The target was a DUF5082 domain-containing protein from Pseudobutyrivibrio.

Target sequence: MSQADIEAARAEAAERARREAEEAERRRQARIRELRSQLSGVESRISHFEGVLKHLTDARTSMNNLKNRLNADVDTPVISYDLHGASDWEGTNALNGVVALANIKNSRSAYDSDVDKLISDIGRGVDKANSILQDLYRQRNNILSELRSLGA

Starting binder: MEEKEKIFKLLENFMKILSPEIRKKIKKARKKLEEGDFDEVAEEIEELKKVFTPYIPKGKKMREEAERR

Modelled complex:
């Protein structure tokens, strides 16, 4: 093998190595741009669901407070007050009053059940929002880890 | 007498807010929660709270008057 043949082979290997390095750098930069785009999307979703979690938690507290205030301040005093005075009613008027109160109690009971179910569903929504956030935190950590491995 | 009339008037108004439309709104909010449409749920809940808010001060006043007796 001549000295010229050795030098030609080395030059060809060096050129091939340079092209491969340039391609690897282009792929690295393309991946970094993709990961930064994904990170921006994940961070936007984190901000959104942290807001959702706060709003649902506040809504659950507010609905529980509203339910308790309606029971204590509206239902109990109205029904107790009217029943205490019901002895003044006579005949048909007393019967109509009893029927009206029964209808109000039944409508109130059905409404109270619907509110309890809504409060329970809000609680499940809080759990879902937390689960979504945990997955998003994992995605963010994975993206940040890969960015570090690429030198970004 | 007048107090009894005010109580029955409050009951009549309260029965109007227990209407099927309010129960439909509650069911709609529950469906949105199941579907994961949480932004719309917050708006539905605020609308529900606005329906009941005016009646709470009236009921509290009646409770305080009843407790003084």
């Amino acid at each position: 093998m001549s000295q010229a043949d050795i030098e030609a082979a080395r030059a060809e290997a060096a050129e091939r190595a340079r092209r491969e390095a340039e391609e690897a750098e282009r792929r690295r930069q393309a991946r970094i741009r993709e990961l930064r785009s994904q990170l921006s999307g994940v961070e936007s979703r984190i901000s959104h669901f942290e807001g959702v979690l706060k709003h649902l938690t506040d809504a659950r507290t507010s609905m529980n407070n509203l339910k308790n205030r309606l029971n204590a301040d509206v239902d109990t005093p109205v029904i107790s007050y009217d029943l205490h005075g019901a002895s003044d009613w006579e005949g048909t008027n007393a019967l109509n009053g009893v029927v009206a109160l029964a209808n109000i109690k039944n409508s109130r009971s059905a409404y109270d059940s619907d509110v309890d179910k809504l409060i329970s569903d809000i609680g499940r929504g809080v759990d879902k929002a937390n689960s979504i956030l945990q997955d998003l935190y994992r995605q963010r950590n994975n993206i940040l880890s890969e960015l570090r491995s690429l030198g970004a | 007498m007048e107090e009894k009339e005010k109580i029955f008037k409050l009951l009549e108004n309260f029965m109007k807010i227990l209407s099927p439309e309010i129960r439909k709104k509650i069911k709609k909010a529950r469906k949105k929660l199941e579907e994961g449409d949480f932004d719309e749920v917050a708006e539905e809940i605020e609308e529900l709270k606005k329906v009941f808010t005016p009646y709470i001060p009236k009921g509290k006043k009646m409770r305080e008057e009843a407790e003084r007796r």

Every structure and binding outcome here was computed, and nothing was measured.

The first design made the edits K60→I + R63→F in the binder's second helix, where K60 shared a backbone hydrogen bond with target D73, and R63 formed a salt bridge to D73 and touched P77. For this variant, binding probably deteriorated relative to the incumbent, the best design so far. No reliable pose emerged. Losing the positive charges beside D73 may have mattered.

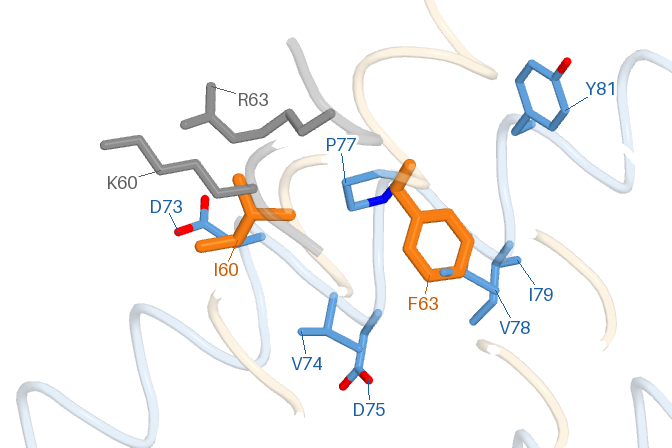
K60→I + R63→F laid onto the earlier pose near target D73 and P77, with old side chains gray, new ones orange and target residues blue. The close-ups each come from a single predicted structure, whose polar contacts are dashed; the text follows the consensus of the predictions, so the two can differ.

Next came I7→V + L33→H + R63→H. In the first helix, I7 touched target Y81 and L33 met D121 and I122, while R63 paired with D73. These edits were expected to weaken the complex. The binder could not be placed with confidence, so no one edit could be blamed.

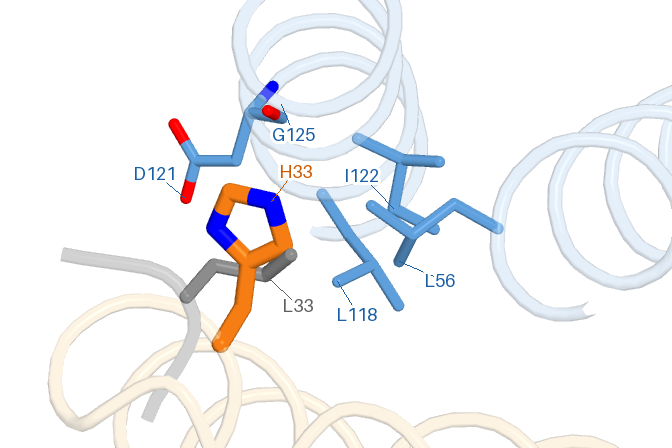
L33→H near target D121 and I122.

K60→M, alone, replaced the lysine beside target D73. The variant was predicted to associate about as readily as the incumbent, which stayed. Methionine still touched D73, although the backbone hydrogen bond disappeared, suggesting that neither this bond nor the lysine's charge was essential.

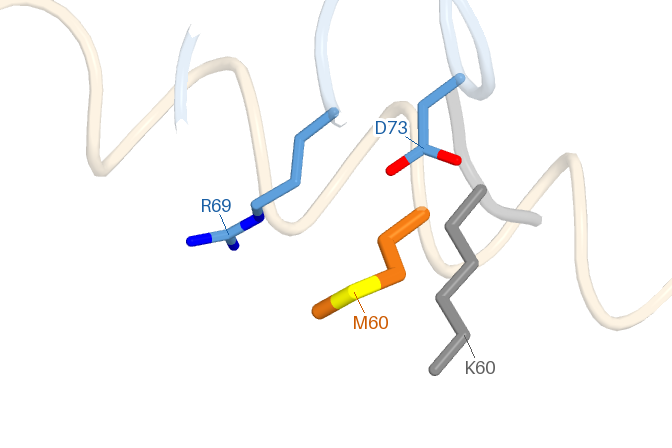
K60→M beside target R69 and D73.

A42→L enlarged a second-helix residue with no steady target contact. Binding probably improved, and this design became the incumbent. Leucine rested against target H55 and L56, and binder K49 gained contact with L66. The longer nonpolar side chain likely covered surface that alanine could not reach.

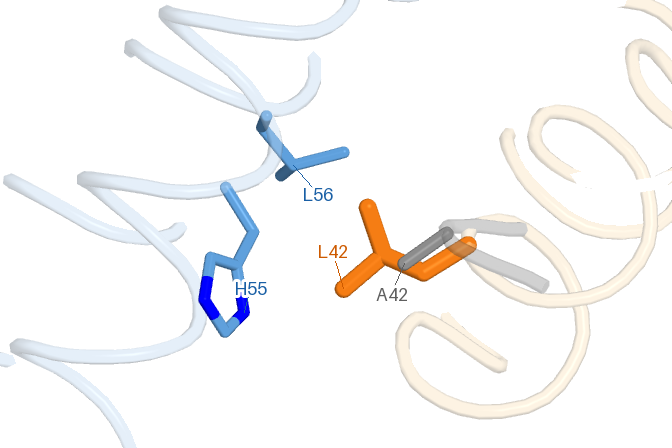
A42→L beside target H55 and L56.

In M1→S + E12→A + I26→V, only I26, in the first helix, had steady partners, target D114 and L118. The combination was expected to weaken the complex. V26 kept both partners, S1 grazed target D88 and A12 stayed unengaged, so the contacts did not explain the decline.

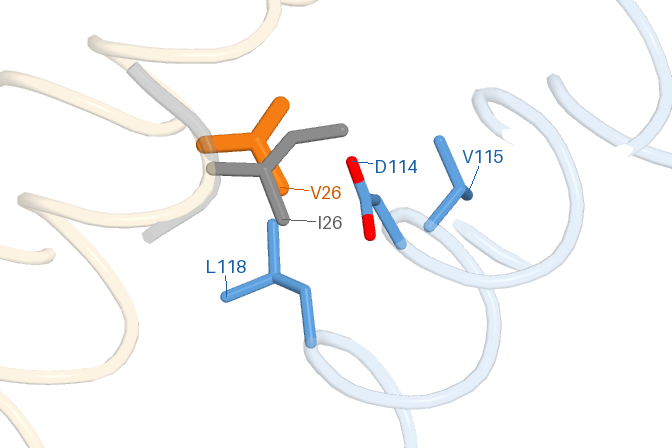
I26→V near target D114, V115 and L118.

D39→N + I56→H altered the second helix, where D39 brushed target H48 and V52, and I56 lay against L66 and R69. The variant was predicted to associate less readily than the incumbent and had no dependable pose. Polar histidine may have suited target L66 poorly, though D39→N could also have contributed.

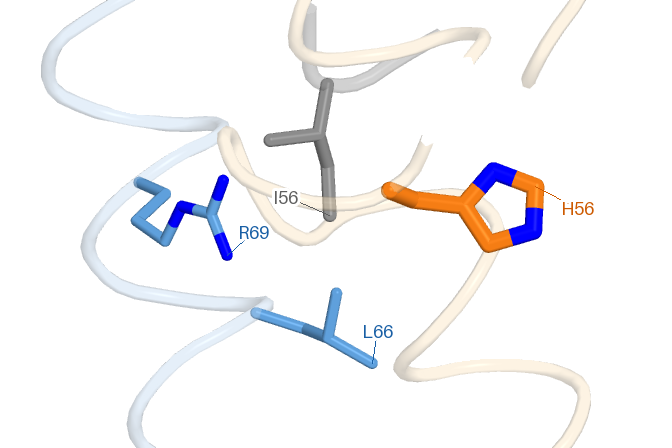
I56→H laid onto the earlier pose near target L66 and R69.

L18→V + L48→V + R69→Y followed. Binder L18 touched target I104, S107 and Y111, whereas L48 only skimmed target L118 and the terminal R69 skimmed Y81. Binding probably deteriorated, and the placement was uncertain. Shortening the leucines may have loosened the nonpolar packing, but the edits were not separated.

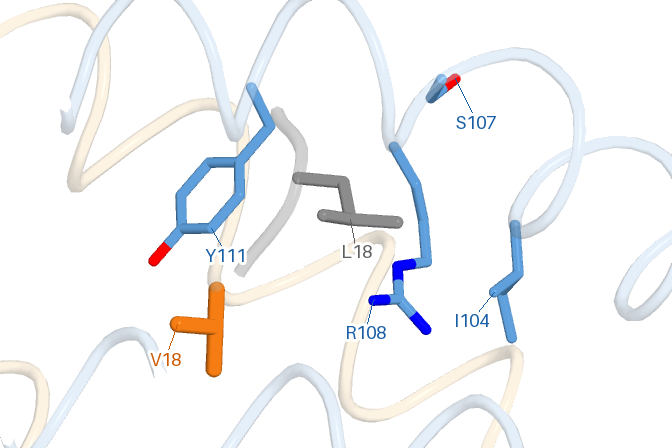
L18→V laid onto the earlier pose near target I104, S107 and Y111.

L42→I exchanged the leucine against target H55 and L56 for its isomer. The edit was expected to leave the complex about as stable, and leucine was retained. Isoleucine reached the same residues, so nonpolar bulk apparently mattered more than branching.

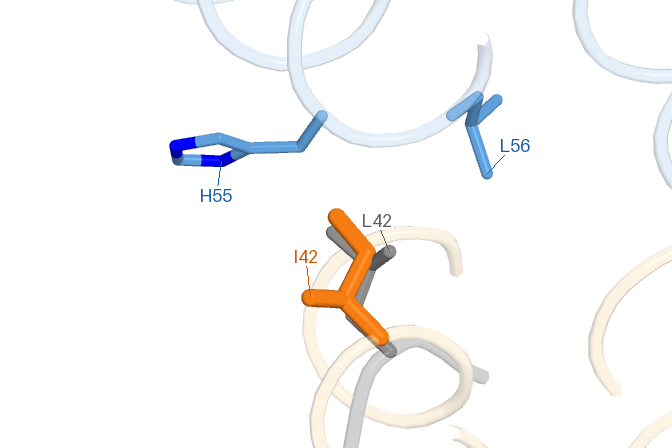
L42→I beside target H55 and L56.

I45→N changed a second-helix residue nestled among target A59, M63 and I122. The variant was predicted to associate far less readily than the incumbent, with no trustworthy pose. Burying an amide costs its hydrogen bonds to water, and these nonpolar side chains likely offered no compensation.

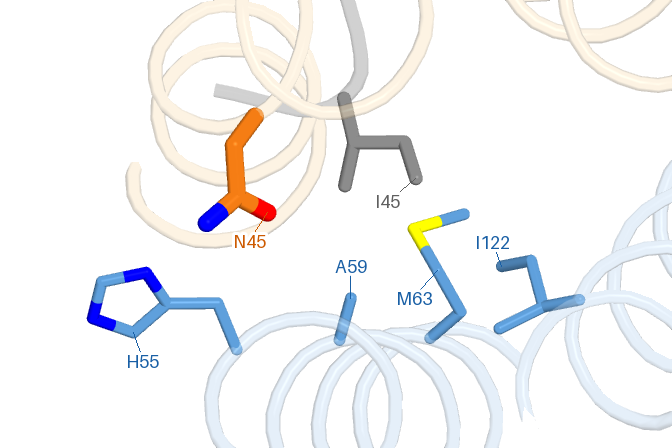
I45→N laid onto the earlier pose among target A59, M63 and I122.

M1→S + R23→H + A66→F spanned the binder. M1 had no steady contact, R23 formed a salt bridge with target D114, and A66 only grazed Y81. Binding probably improved greatly, making this the incumbent. S1 hydrogen-bonded to target D88, H23 hydrogen-bonded to D114, and F66 leaned on Y81. The pose also shifted, bringing binder E5 against target W89, N93 and N96 while I7 left Y81. Better anchoring at both ends of the chain was a plausible cause, but no edit could take sole credit.

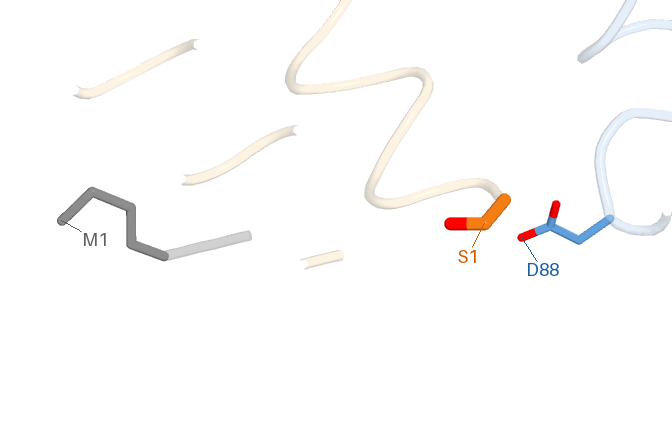
M1→S near target D88, with the old binder laid onto the new pose.

E12→A + K49→E came next. In the shifted pose, E12 touched target A100 and I104 and hydrogen-bonded to N103, while K49 lay along M63 and L66. The pair was expected to weaken the complex. A12 lost N103, and E49 kept L66 and hydrogen-bonded to target S62. Binder S19 also lost its hold on S107. These trades left the cause unclear.

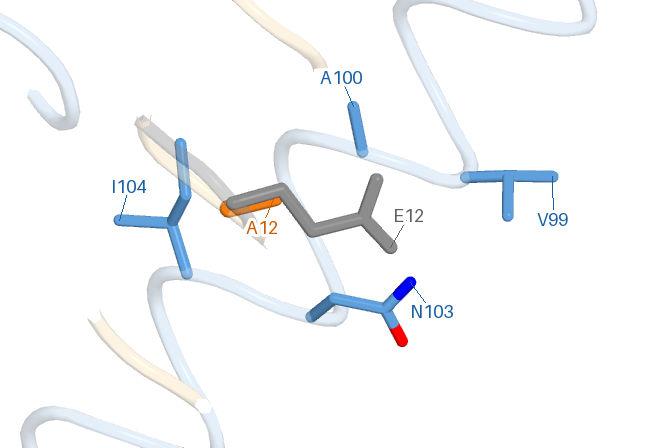
E12→A near target A100, N103 and I104.

In M15→K + R63→F, the methionine had contacted target D75, I104, S107 and R108, and the arginine had hydrogen-bonded to the D73 backbone and touched V74, P77 and V78. The variant was predicted to associate far less readily than the incumbent. The pose moved, K15 had no steady contact, and F63 kept only P77. A charge probably fitted poorly beside target I104 and R108, and phenylalanine could not supply arginine's hydrogen bond.

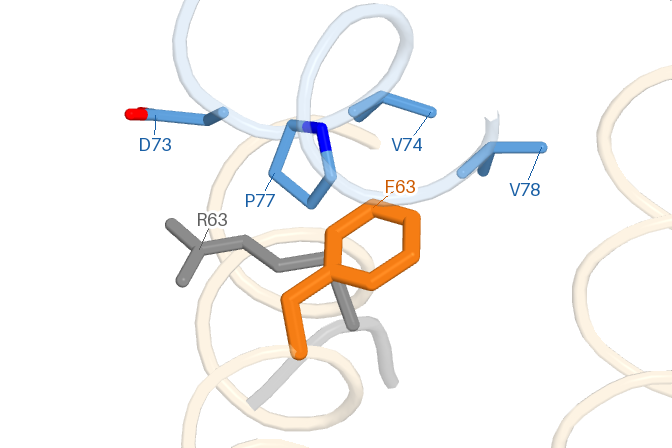
R63→F near target D73, V74, P77 and V78, with the old binder laid onto the new pose.

E5→L + I26→V edited the first helix. E5 touched target W89 and N93 and hydrogen-bonded to N96, and I26 touched D114, V115 and L118. Binding probably improved, and both edits entered the incumbent. L5 kept the same neighbours without the hydrogen bond, V26 gave up V115, and binder A29 reached L118. Leucine may have suited the tryptophan ring better than glutamate did, though its effect was not isolated.

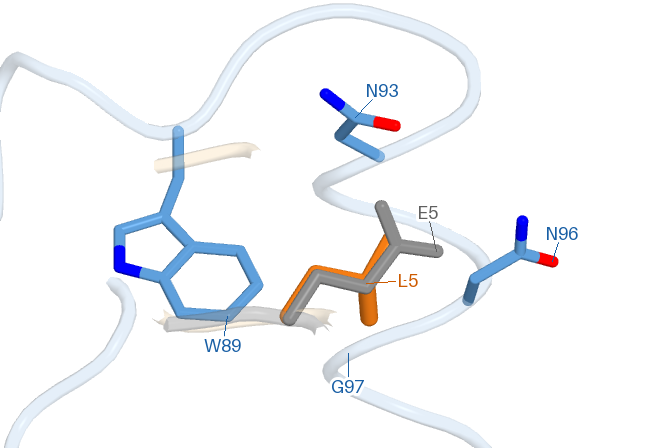
E5→L beside target W89, N93 and N96.

M15→F + R30→Y + I56→V followed. M15 sat among target D75, I104, S107, R108 and Y111, R30 formed a salt bridge with D121 despite nearby K117 and R124, and I56 touched R69 and L70. The edits were expected to weaken the complex greatly. F15 gained V74 but lost S107 and R108, Y30 exchanged the salt bridge for hydrogen bonds to the target backbone, and V56 kept its partners. The rigid ring at 15 or the lost charge pair could have been responsible.

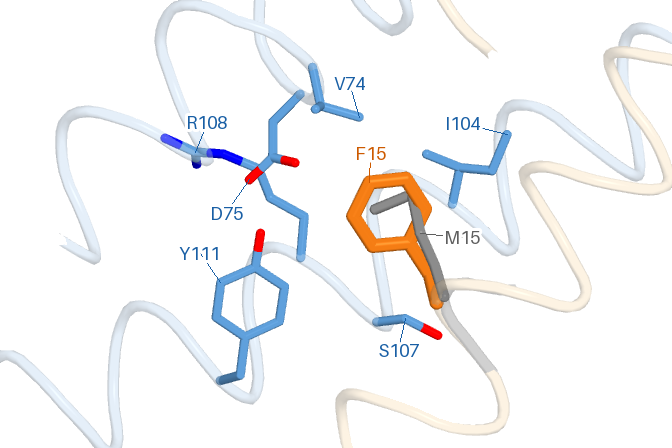
M15→F among target V74, D75, I104, R108 and Y111.

K4→Y + L33→Y replaced first-helix residues touching target W89 and target D121 and I122, respectively. The variant was predicted to associate far less readily than the incumbent. Y4 added Y81, while Y33 traded I122 for G125, and binder R30 lost L118. Tyrosine may have been too bulky at 33, although either edit could have disturbed the fit.

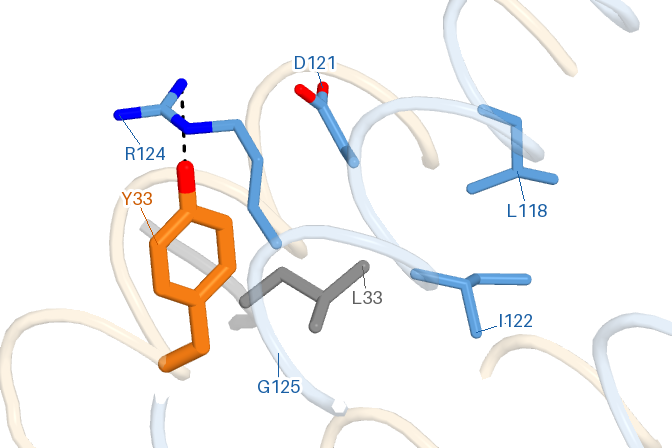
L33→Y near target D121, I122 and G125.

E12→A + S19→A trimmed the first-helix side chains that hydrogen-bonded to target N103 and touched S107, respectively. Binding probably persisted about unchanged, and the incumbent stood. A12 retained A100 and I104, and A19 retained S107, suggesting that the bond to N103 was dispensable here.

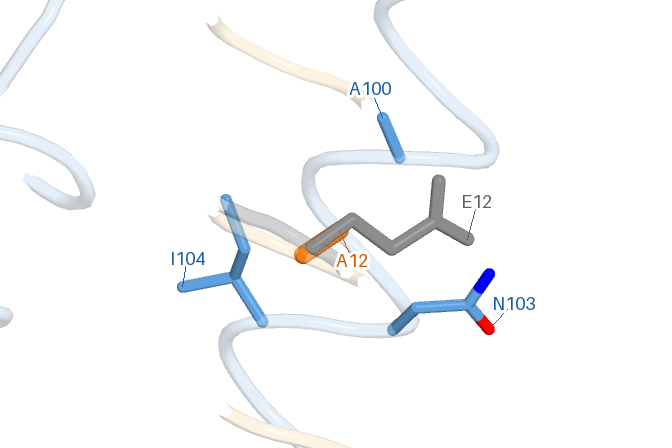
E12→A beside target A100, N103 and I104.

K49→E, alone, reversed the charge of a residue lying against target L66. It was expected to leave the complex about as stable and was not adopted. E49 touched M63 and L66 and hydrogen-bonded to S62. With E12→A also tolerated in the preceding design, the earlier decline of the pair may have reflected their combination or the different incumbent.

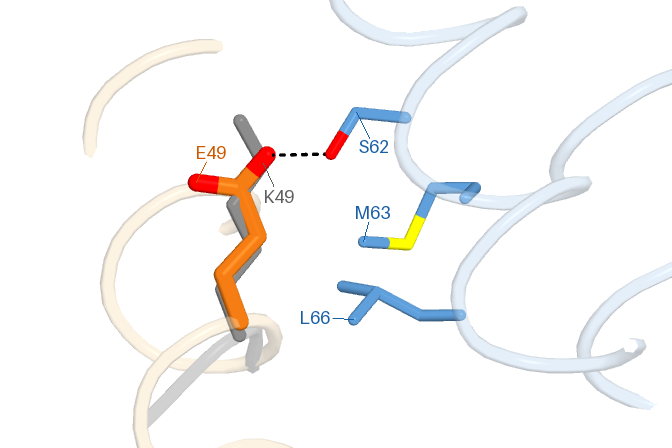
K49→E near target S62, M63 and L66.

E34→K reversed a first-helix charge that had no steady target contact. The variant was predicted to associate about as readily as the incumbent, which remained. Lysine found no partner either, the likely reason it made little difference.

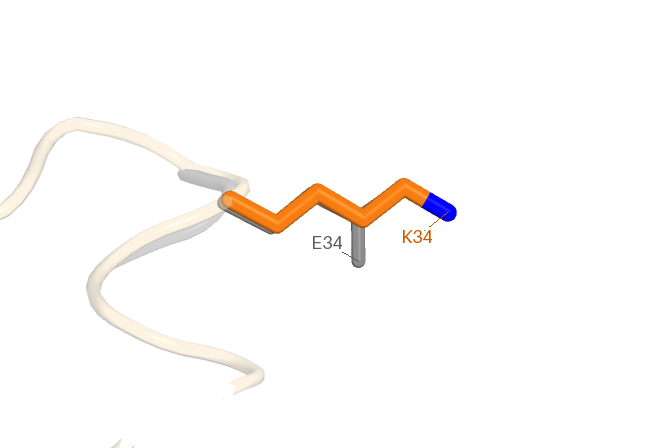
E34→K, with no target residue close enough to be drawn.

The best design overall carried M1→S + E5→L + R23→H + I26→V + A42→L + A66→F. It was predicted to bind far better than the start, with a confidently modelled interface.

Final binder: SEEKLKIFKLLENFMKILSPEIHKKVKKARKKLEEGDFDEVLEEIEELKKVFTPYIPKGKKMREEFERR

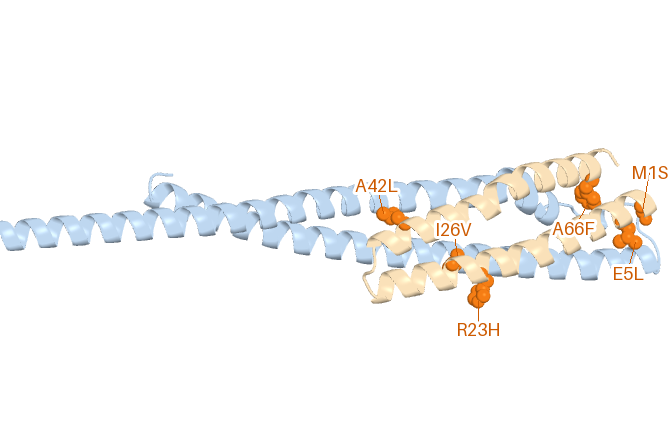
The final complex, with the target pale blue, the binder pale orange and the changed side chains as orange spheres.

The predictions favored a long, largely nonpolar face built from both binder helices. The clearest evidence supported isoleucine at 45, against target A59, M63 and I122, and leucine or isoleucine at 42, against H55 and L56. Binder F38 and F52 extended that surface but were never varied. On the first helix, the favored design placed L5 against target W89, F8 and flexible M15 against I104, and L33 against I122, while F66 near the binder's far end met Y81.

Polar contacts complemented the packing: binder S1 with target D88, H23 with D114, R30 with D121, and R63 with the D73 backbone. Positions 12, 19, 34, 49 and 60 appeared more forgiving. Above all, the predictions argued against a polar residue such as asparagine at 45. More tentatively, since the edits came in groups, they disfavored lysine or phenylalanine at 15, histidine or tyrosine at 33, and giving up the arginines at 30 and 63.